# A minibinder against an HTH hxlR-type domain-containing protein

The target is an HTH hxlR-type domain-containing protein from Lactobacillaceae.

Target sequence: MAATYMADGDLFTCPVEATTSLIGKKWVPTIMMTLADQPYRFEALHSTMAASKKVLKQQLDVLIANGLVHNDKQQRDNQVISSYSLTAQGTALMPVIFAMKEWGTQHLVCDASGSRSEV

Starting binder: NSLRIIRIIIKIVRKIIRKLKRLLRLVAEGDGEDAERLARIIVRMIRRLMKMLIRLLDIEDELEEEEAEAQQ

A model of the two together, with the target as the first chain:
């Protein structure tokens, strides 16, 4: 059997396709870049981006199910304190995401000047 | 305690997913039609368990919000 890669419950023969199926979901690169520096509570994480609470929660759940994000819960007095952070696997993916950010910054910027290439 | 039960179930589901991922790696080293068929079955099981895990995480959060509101 050819090398098999699994992402989000699907099989791929190409590891690049498996990786892009994960990080190509909306808000996923943004969430991971935000979590790269420090853990965040849900409300603090939500305040950093335009996603609705429902969409953010859905993407966090997907990331947790795929082993990229951890939701650490600790009992403090009578309350559960919850924070989100990258797992070791999630942290290992960050160089790829940063490379995509750098390439996108250089090649995909919207040109408001309207450069023409031909007629 | 509903919250304690949900947390236990979440831990069990995570363990099952991990074991199935290990089994998938072993099956993927095999050859032939039987290995491919078994791999597809395992992937389908993992996908269903991941969907269940997402629902369980939502239930856990709802129960935690209810407990936090009751403590105010």
């Amino acid at each position: 059997m050819a090398a098999t890669y699994m992402a989000d419950g699907d099989l791929f023969t190409c590891p690049v396709e498996a990786t892009t199926s994960l990080i190509g979901k909306k808000w996923v690169p943004t969430i991971m870049m935000t979590l790269a520096d420090q853990p965040y509570r849900f409300e603090a994480l939500h305040s950093t981006m335009a996603a609705s609470k429902k969409v953010l929660k859905q993407q966090l759940d997907v990331l947790i199910a795929n082993g990229l994000v951890h939701n650490d819960k600790q009992q403090r007095d009578n309350q559960v304190i919850s924070s989100y952070s990258l797992t070791a696997q999630g942290t290992a993916l960050m160089p790829v995401i940063f490379a995509m950010k750098e390439w996108g910054t250089q090649h995909l910027v919207c040109d408001a000047s309207g450069s023409r290439s031909e007629v | 305690n509903s919250l304690r039960i949900i947390r236990i179930i979440i831990k069990i589901v995570r363990k099952i997913i991990r074991k199935l991922k290990r089994l998938l790696r072993l099956v993927a080293e095999g050859d032939g039609e039987d290995a491919e068929r078994l791999a597809r079955i395992i992937v389908r099981m993992i996908r269903r368990l991941m969907k269940m895990l997402i629902r369980l995480l939502d239930i856990e959060d709802e129960l935690e919000e209810e407990e936090a509101e009751a403590q105010q």

Every structure here is a model, and every outcome a prediction computed from it rather than a measurement.

## The target's N-terminal segment and the surface around Ala65

Round 1 makes the binder mutations Val43Ser + Ile46Val in helix 2, where Val43 rests on target Leu11 and Ile46 on target Met6. The variant ranks about level with the parent sequence, which stays. Both contacts survive and Ser43 hydrogen-bonds to the backbone of target Gly9, while binder Ala39 loses target Met1, so small gains and losses may cancel.

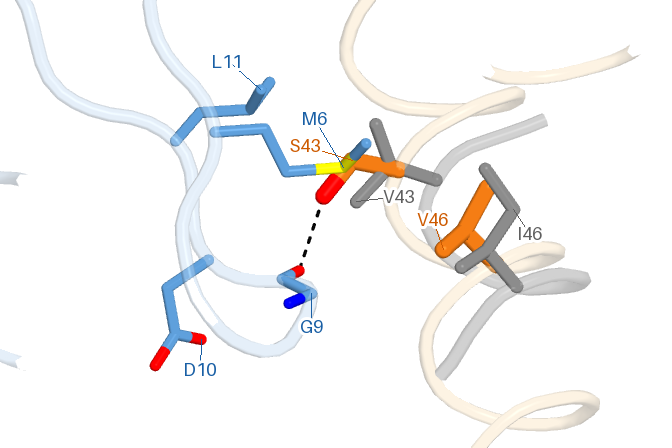
Val43Ser + Ile46Val, with old side chains gray, new ones orange, and target Met6, Gly9, Asp10 and Leu11 blue. Here and below, any dashes link polar atoms that lie close in one sampled model; a bond that most other predictions lack is treated as absent in the text.

Round 2 tries Arg7Asn + Leu53Met. Arg7 has no lasting contact, and Leu53 sits against target Ala65. Predicted binding is essentially unchanged, and neither mutation is kept. Met53 covers the same alanine, which apparently accepts either hydrophobic partner.

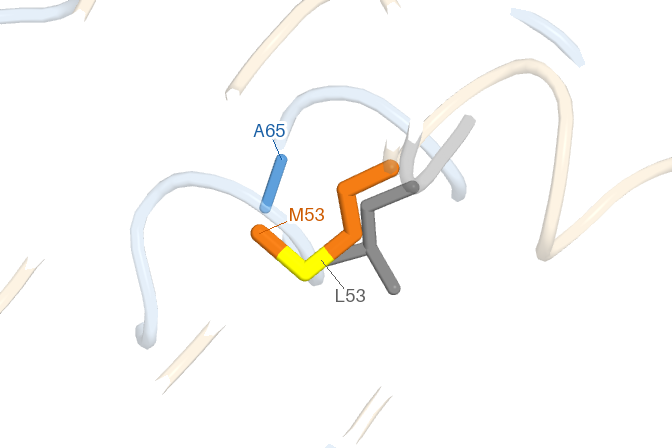
Leu53Met beside target Ala65.

Round 3, Lys21Leu + Ala28Asp, is in helix 1, where Lys21 leans on target Met6 and Ala28 grazes target Met1 and Thr4. The pair is predicted to weaken binding and is dropped. The variant cannot be placed reliably on the target, so its contacts offer no explanation.

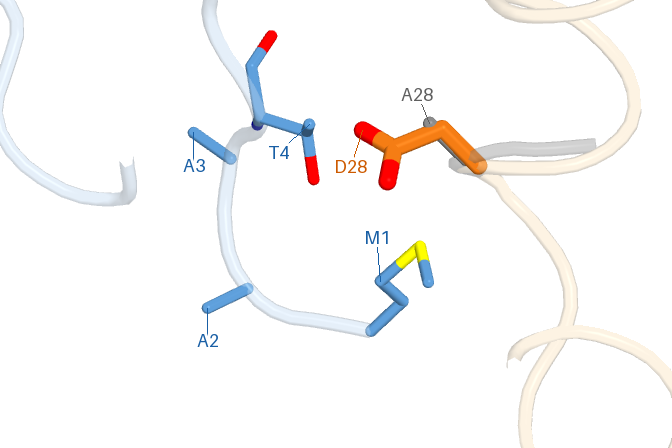
Ala28Asp laid onto the parent's pose, near target Met1 to Thr4.

In round 4, Lys21Gly + Glu64Asn replaces the same lysine and a glutamate that touches target Val80 and forms a salt bridge with target Lys73. It scores below the parent sequence. The binding mode is uncertain, but glycine may loosen helix 1, and asparagine lacks the charge for that bridge.

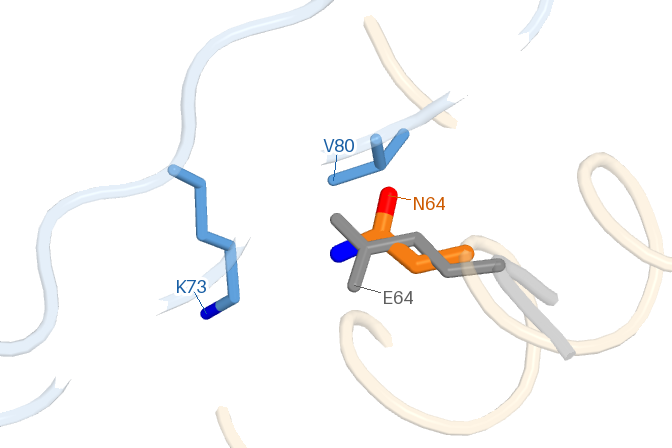
Glu64Asn with target Lys73 and Val80.

Round 5 combines Ala39Met + Ile46Val + Met50Ile. Ala39 contacts target Met1, Ile46 target Met6, and Met50 spans target Asp8, Ala65 and Asn66. The set is predicted to destabilize the complex, and no dependable pose emerges. Since Val46 is tolerated in round 1, suspicion falls on extra bulk at 39 or the shorter, branched side chain at 50.

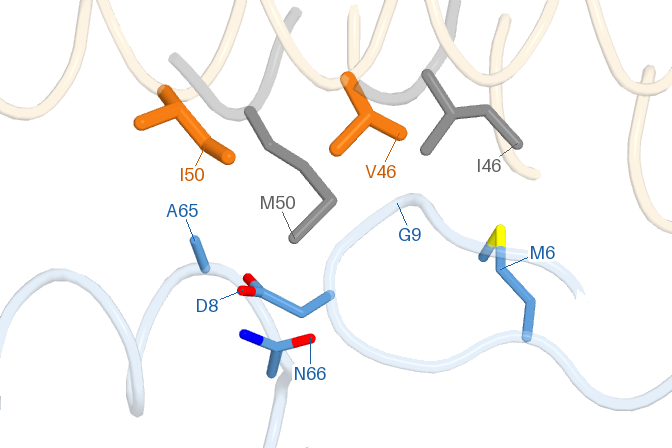
Met50Ile + Ile46Val laid onto the parent's pose, with target Met6, Asp8, Ala65 and Asn66.

Round 6 is Leu24Phe + Ala39Met + Arg47Lys. Leu24 meets target Met6 and Ala39 target Met1, while Arg47 lies over target Gly9 and pairs with target Asp10. This variant ranks worse, with its placement unresolved. Ala39Met is shared with round 5, making it a plausible but unproven cause.

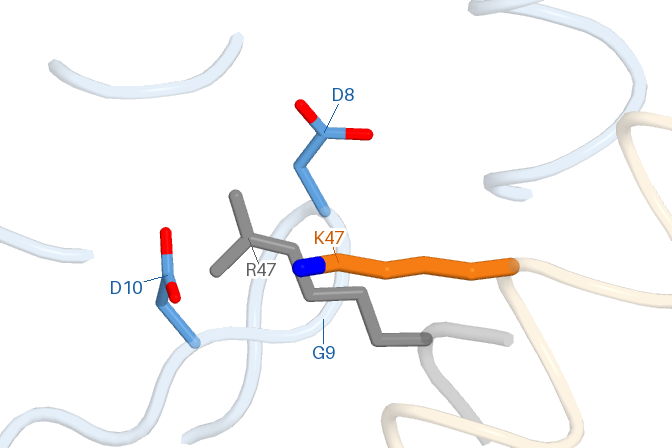
Arg47Lys laid onto the parent's pose, beside target Asp8, Gly9 and Asp10.

## Around target Met1 and Met6

Round 7 brings Arg7Ile + Ala28Ser + Glu36Thr. Arg7 has no regular partner, Ala28 skims target Met1 and Thr4, and Glu36 rests on that methionine. The ranking hardly moves, so the parent sequence stands. Ser28 gains a hydrogen bond to target Thr4, perhaps offset at target Met1, which Thr36 only brushes and binder Gly30 no longer holds by a backbone hydrogen bond.

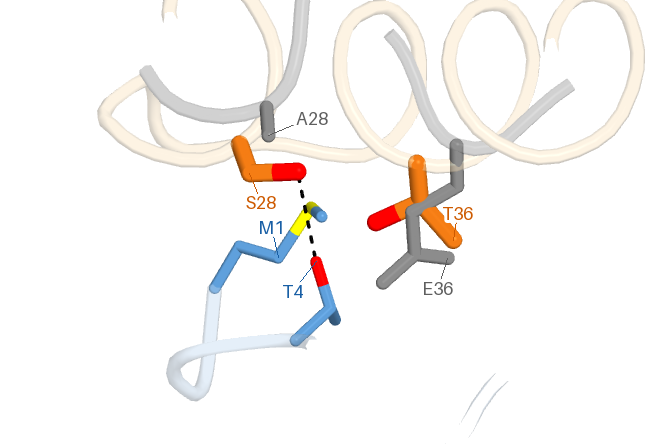
Ala28Ser + Glu36Thr with target Met1 and Thr4.

Round 8, Lys21Ile + Asp31Glu, alters the lysine on target Met6 and a loop aspartate hydrogen-bonded to the backbone of target Met1. Weaker binding is predicted, without a trustworthy pose. Every Lys21 replacement has ranked worse, suggesting that the lysine is useful, though it never changes alone.

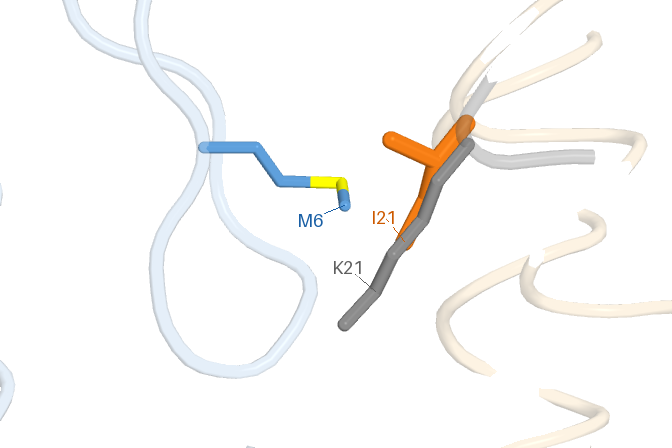
Lys21Ile beside target Met6.

Round 9 tests Ala28Asn + Asp31Trp + Met50Ser. Ala28 and Asp31 adjoin target Met1, and Met50 covers target Asp8, Ala65 and Asn66. The variant scores below the parent sequence. Its geometry is unsettled; serine could leave a gap where methionine lay, but the other mutations may also contribute.

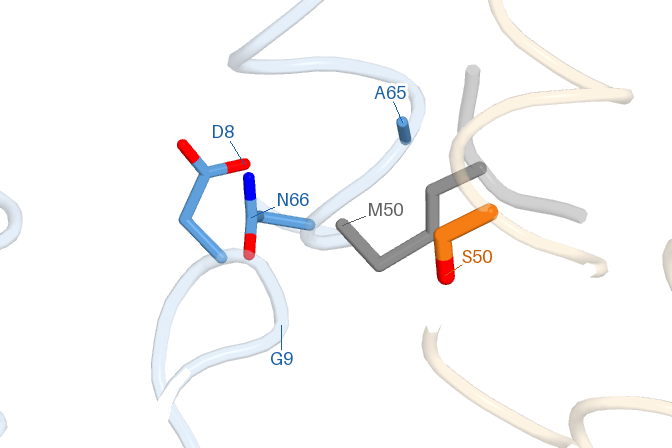
Met50Ser with target Asp8, Gly9, Ala65 and Asn66.

## Along binder helix 2

Round 10 introduces Ala28Lys + Ile54Tyr + Glu60Arg. Ala28 borders target Met1 and Thr4, Ile54 nestles among target Asp61, Val62 and Ala65, and Glu60 pairs with target Lys73. Together the mutations are predicted to destabilize the complex. No convincing pose results, but tyrosine may be too large, and arginine would face a like charge.

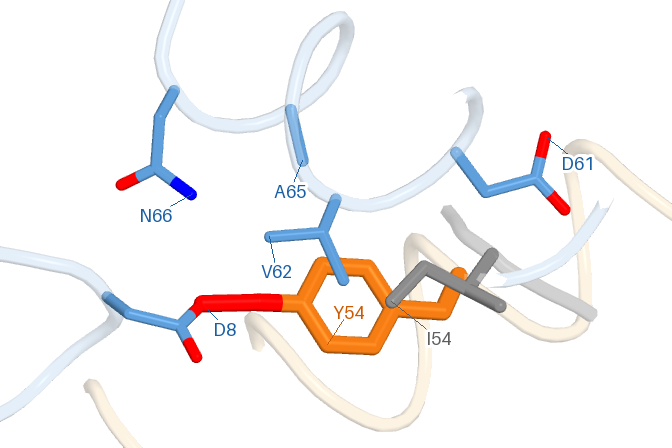
Ile54Tyr with target Asp61, Val62 and Ala65.

In round 11, Val43Glu + Leu53Phe + Glu60His changes the partners of target Leu11, Ala65 and Lys73, respectively. It ranks worse and cannot be positioned with confidence. A carboxylate against leucine, a crowded ring and another loss of the Glu60 salt bridge are all possible reasons.

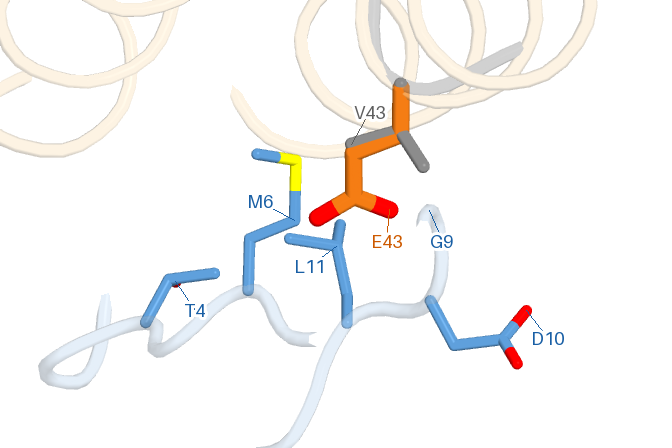
Val43Glu laid onto the parent's pose, near target Met6, Gly9, Asp10 and Leu11.

Round 12 applies Arg47Lys + Asp58Gln, still to the starting binder. Arg47 contacts target Gly9 and Asp10; Asp58 forms a salt bridge with target Lys57 but sits near target Asp61. The pair is predicted to strengthen binding, and the variant becomes the parent sequence. Lys47 keeps arginine's contacts and adds a hydrogen bond to the backbone of target Asp8. Gln58 gives up the bridge and just grazes target Asp61. The gain may come from the new bond, from reduced repulsion between acids, or from both.

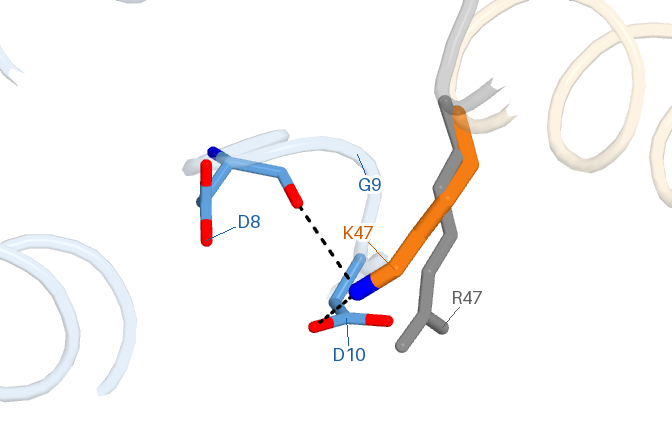
Arg47Lys with target Asp8, Gly9 and Asp10.

Round 13, Val43Ala + Gln71Asn, shortens the residues touching target Leu11 and Asn78. It scores about the same and is not adopted. Both contacts persist, while binder Lys47 gains a salt bridge to target Asp8 and binder Gly30 loses its bond to target Met1. A small side chain seems sufficient at 43.

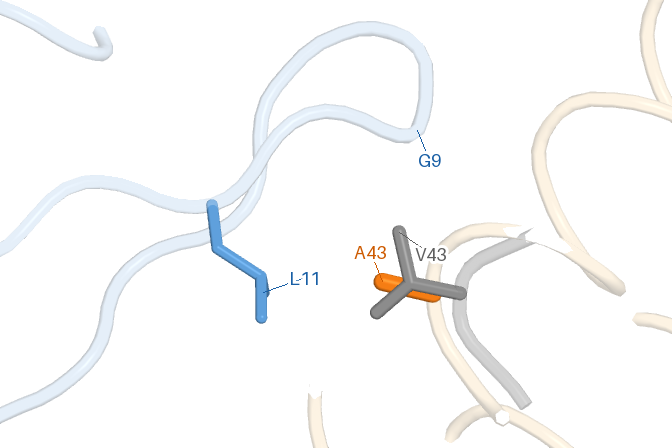
Val43Ala beside target Gly9 and Leu11.

Round 14 makes Ile9Met + Ile46Val, at a position without steady contacts and one against target Met6. Predicted binding holds level, leaving the parent sequence in place. Val46 still reaches the methionine, which probably explains the tolerance, although binder Leu57 slips off target Asp61.

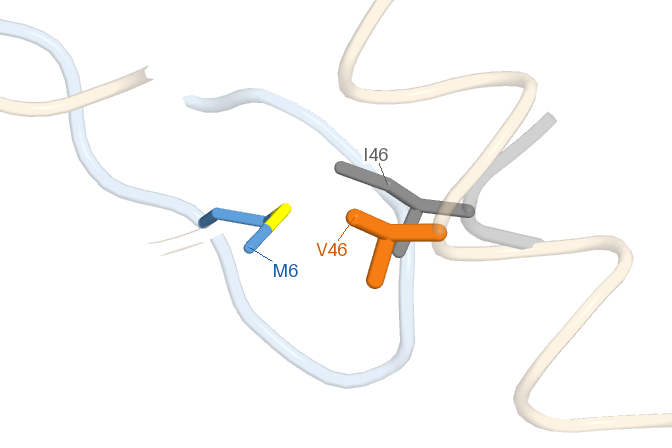
Ile46Val beside target Met6.

Round 15 is Arg7Glu + Met50Ser + Ala68His. In this parent, Arg7 brushes target Val80, Met50 lies across target Asp8, Ala65 and Asn66, and Ala68 touches target Gln79. The variant ranks far worse, with no reliable pose. Every Met50 replacement has lost ground, so its long side chain probably matters, though other mutations always accompany it.

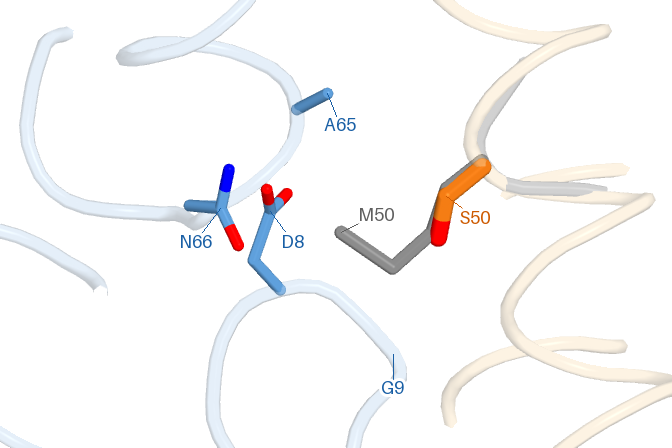
Met50Ser near target Asp8, Gly9, Ala65 and Asn66.

## The flanks of the interface

Round 16 tries Arg7Asp + Asp61Trp. Arg7 lightly touches target Val80. Binder Asp61 rests on target Lys57 and forms salt bridges with it and target Lys73, but lies near the target's own Asp61. The mutations are predicted to stabilize the complex greatly, and both carry forward.

Trp61 lies against target Phe42 and Lys57, while Asp7 has no stable contact. Binder Lys47 gains a salt bridge to target Asp8, and binder Leu57 a backbone hydrogen bond to target Lys57. Binder Lys21 and Gly30 lose target Met6 and Met1, respectively, and binder Glu60 no longer presses against target Lys73. Burying an aromatic ring while removing repulsion is the likeliest explanation, although the tryptophan is not tested alone.

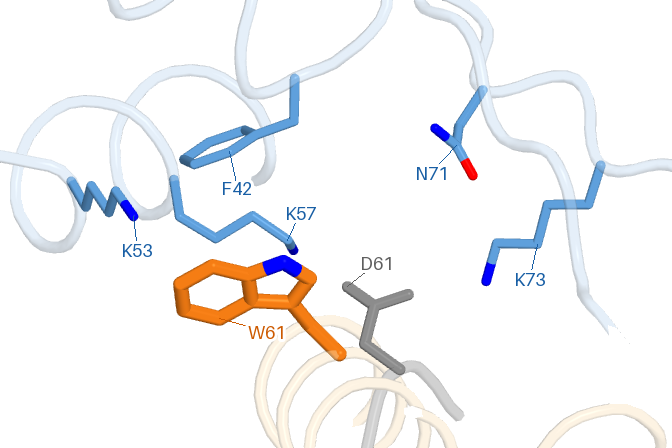
Asp61Trp with target Phe42, Lys53, Lys57 and Lys73.

Round 17 combines Lys15Arg + Leu24Phe + Gln71Asn. Lys15 has no steady partner, Leu24 now only skims target Met6, and Gln71 grazes target Asn78 and Gln79. The variant scores above the parent sequence and replaces it. Phe24 gathers target Met1, Met6 and Leu11 around its ring, whereas Arg15 finds no lasting contact and Asn71 merely brushes target Asn78. Filling that hydrophobic patch probably supplies the gain. With Phe24 and Lys47 both accommodated here, Ala39Met looks more suspect in round 6.

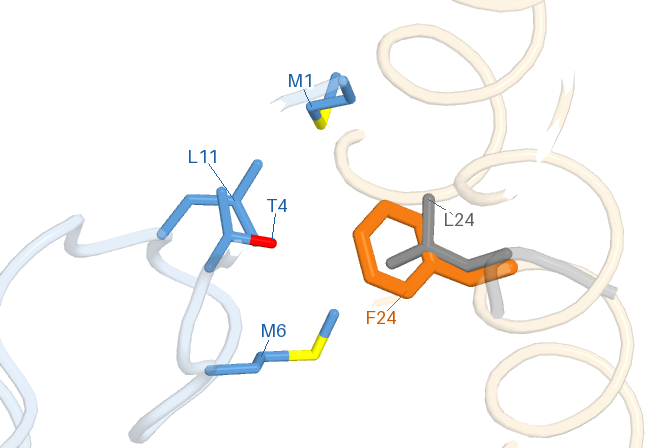
Leu24Phe with target Met1, Thr4, Met6 and Leu11.

## The whole interface

The best design carries Arg7Asp + Lys15Arg + Leu24Phe + Arg47Lys + Asp58Gln + Asp61Trp + Gln71Asn. It ranks far better than the starting binder, and its interface is predicted with confidence.

Final binder: NSLRIIDIIIKIVRRIIRKLKRLFRLVAEGDGEDAERLARIIVRMIKRLMKMLIRLLQIEWELEEEEAEANQ

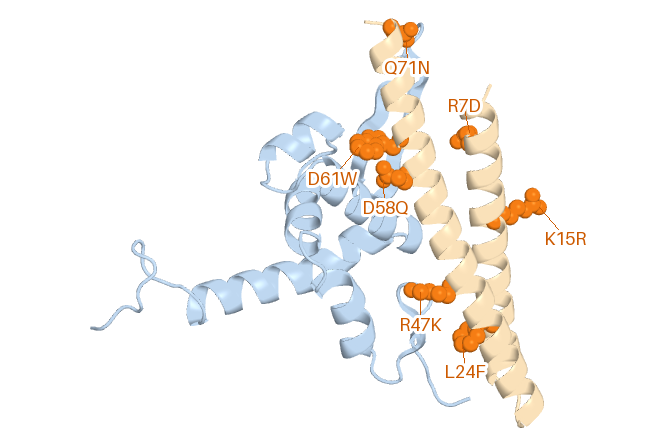
The final complex, with the target pale blue, the binder pale orange and the mutated side chains as orange spheres.

The predictions favor an aromatic residue on each flank: binder Phe24 against target Met1, Met6 and Leu11, and binder Trp61 against target Phe42, Lys53 and Lys57. Between them, the binder's hydrophobic Met50, Leu53, Ile54 and Leu57 cover the target helix from Asp61 to Asn66. There is some latitude, since binder position 43 accepts valine, alanine or serine, 46 isoleucine or valine, and 53 leucine or methionine.

The favored charges match their local surroundings, with binder Lys47 facing target Asp8 and Asp10, and binder Glu60 and Glu64 facing target Lys73. Near target Asp61, the better-ranked designs have neutral residues at binder positions 58 and 61, even at the cost of salt bridges.

The predictions argue against replacing binder Met50 or Lys21, enlarging Ala39 or Ile54, putting an acid at 43, or removing the acids at 60 and 64. Each of these cautions is inferred from mutations made in combination.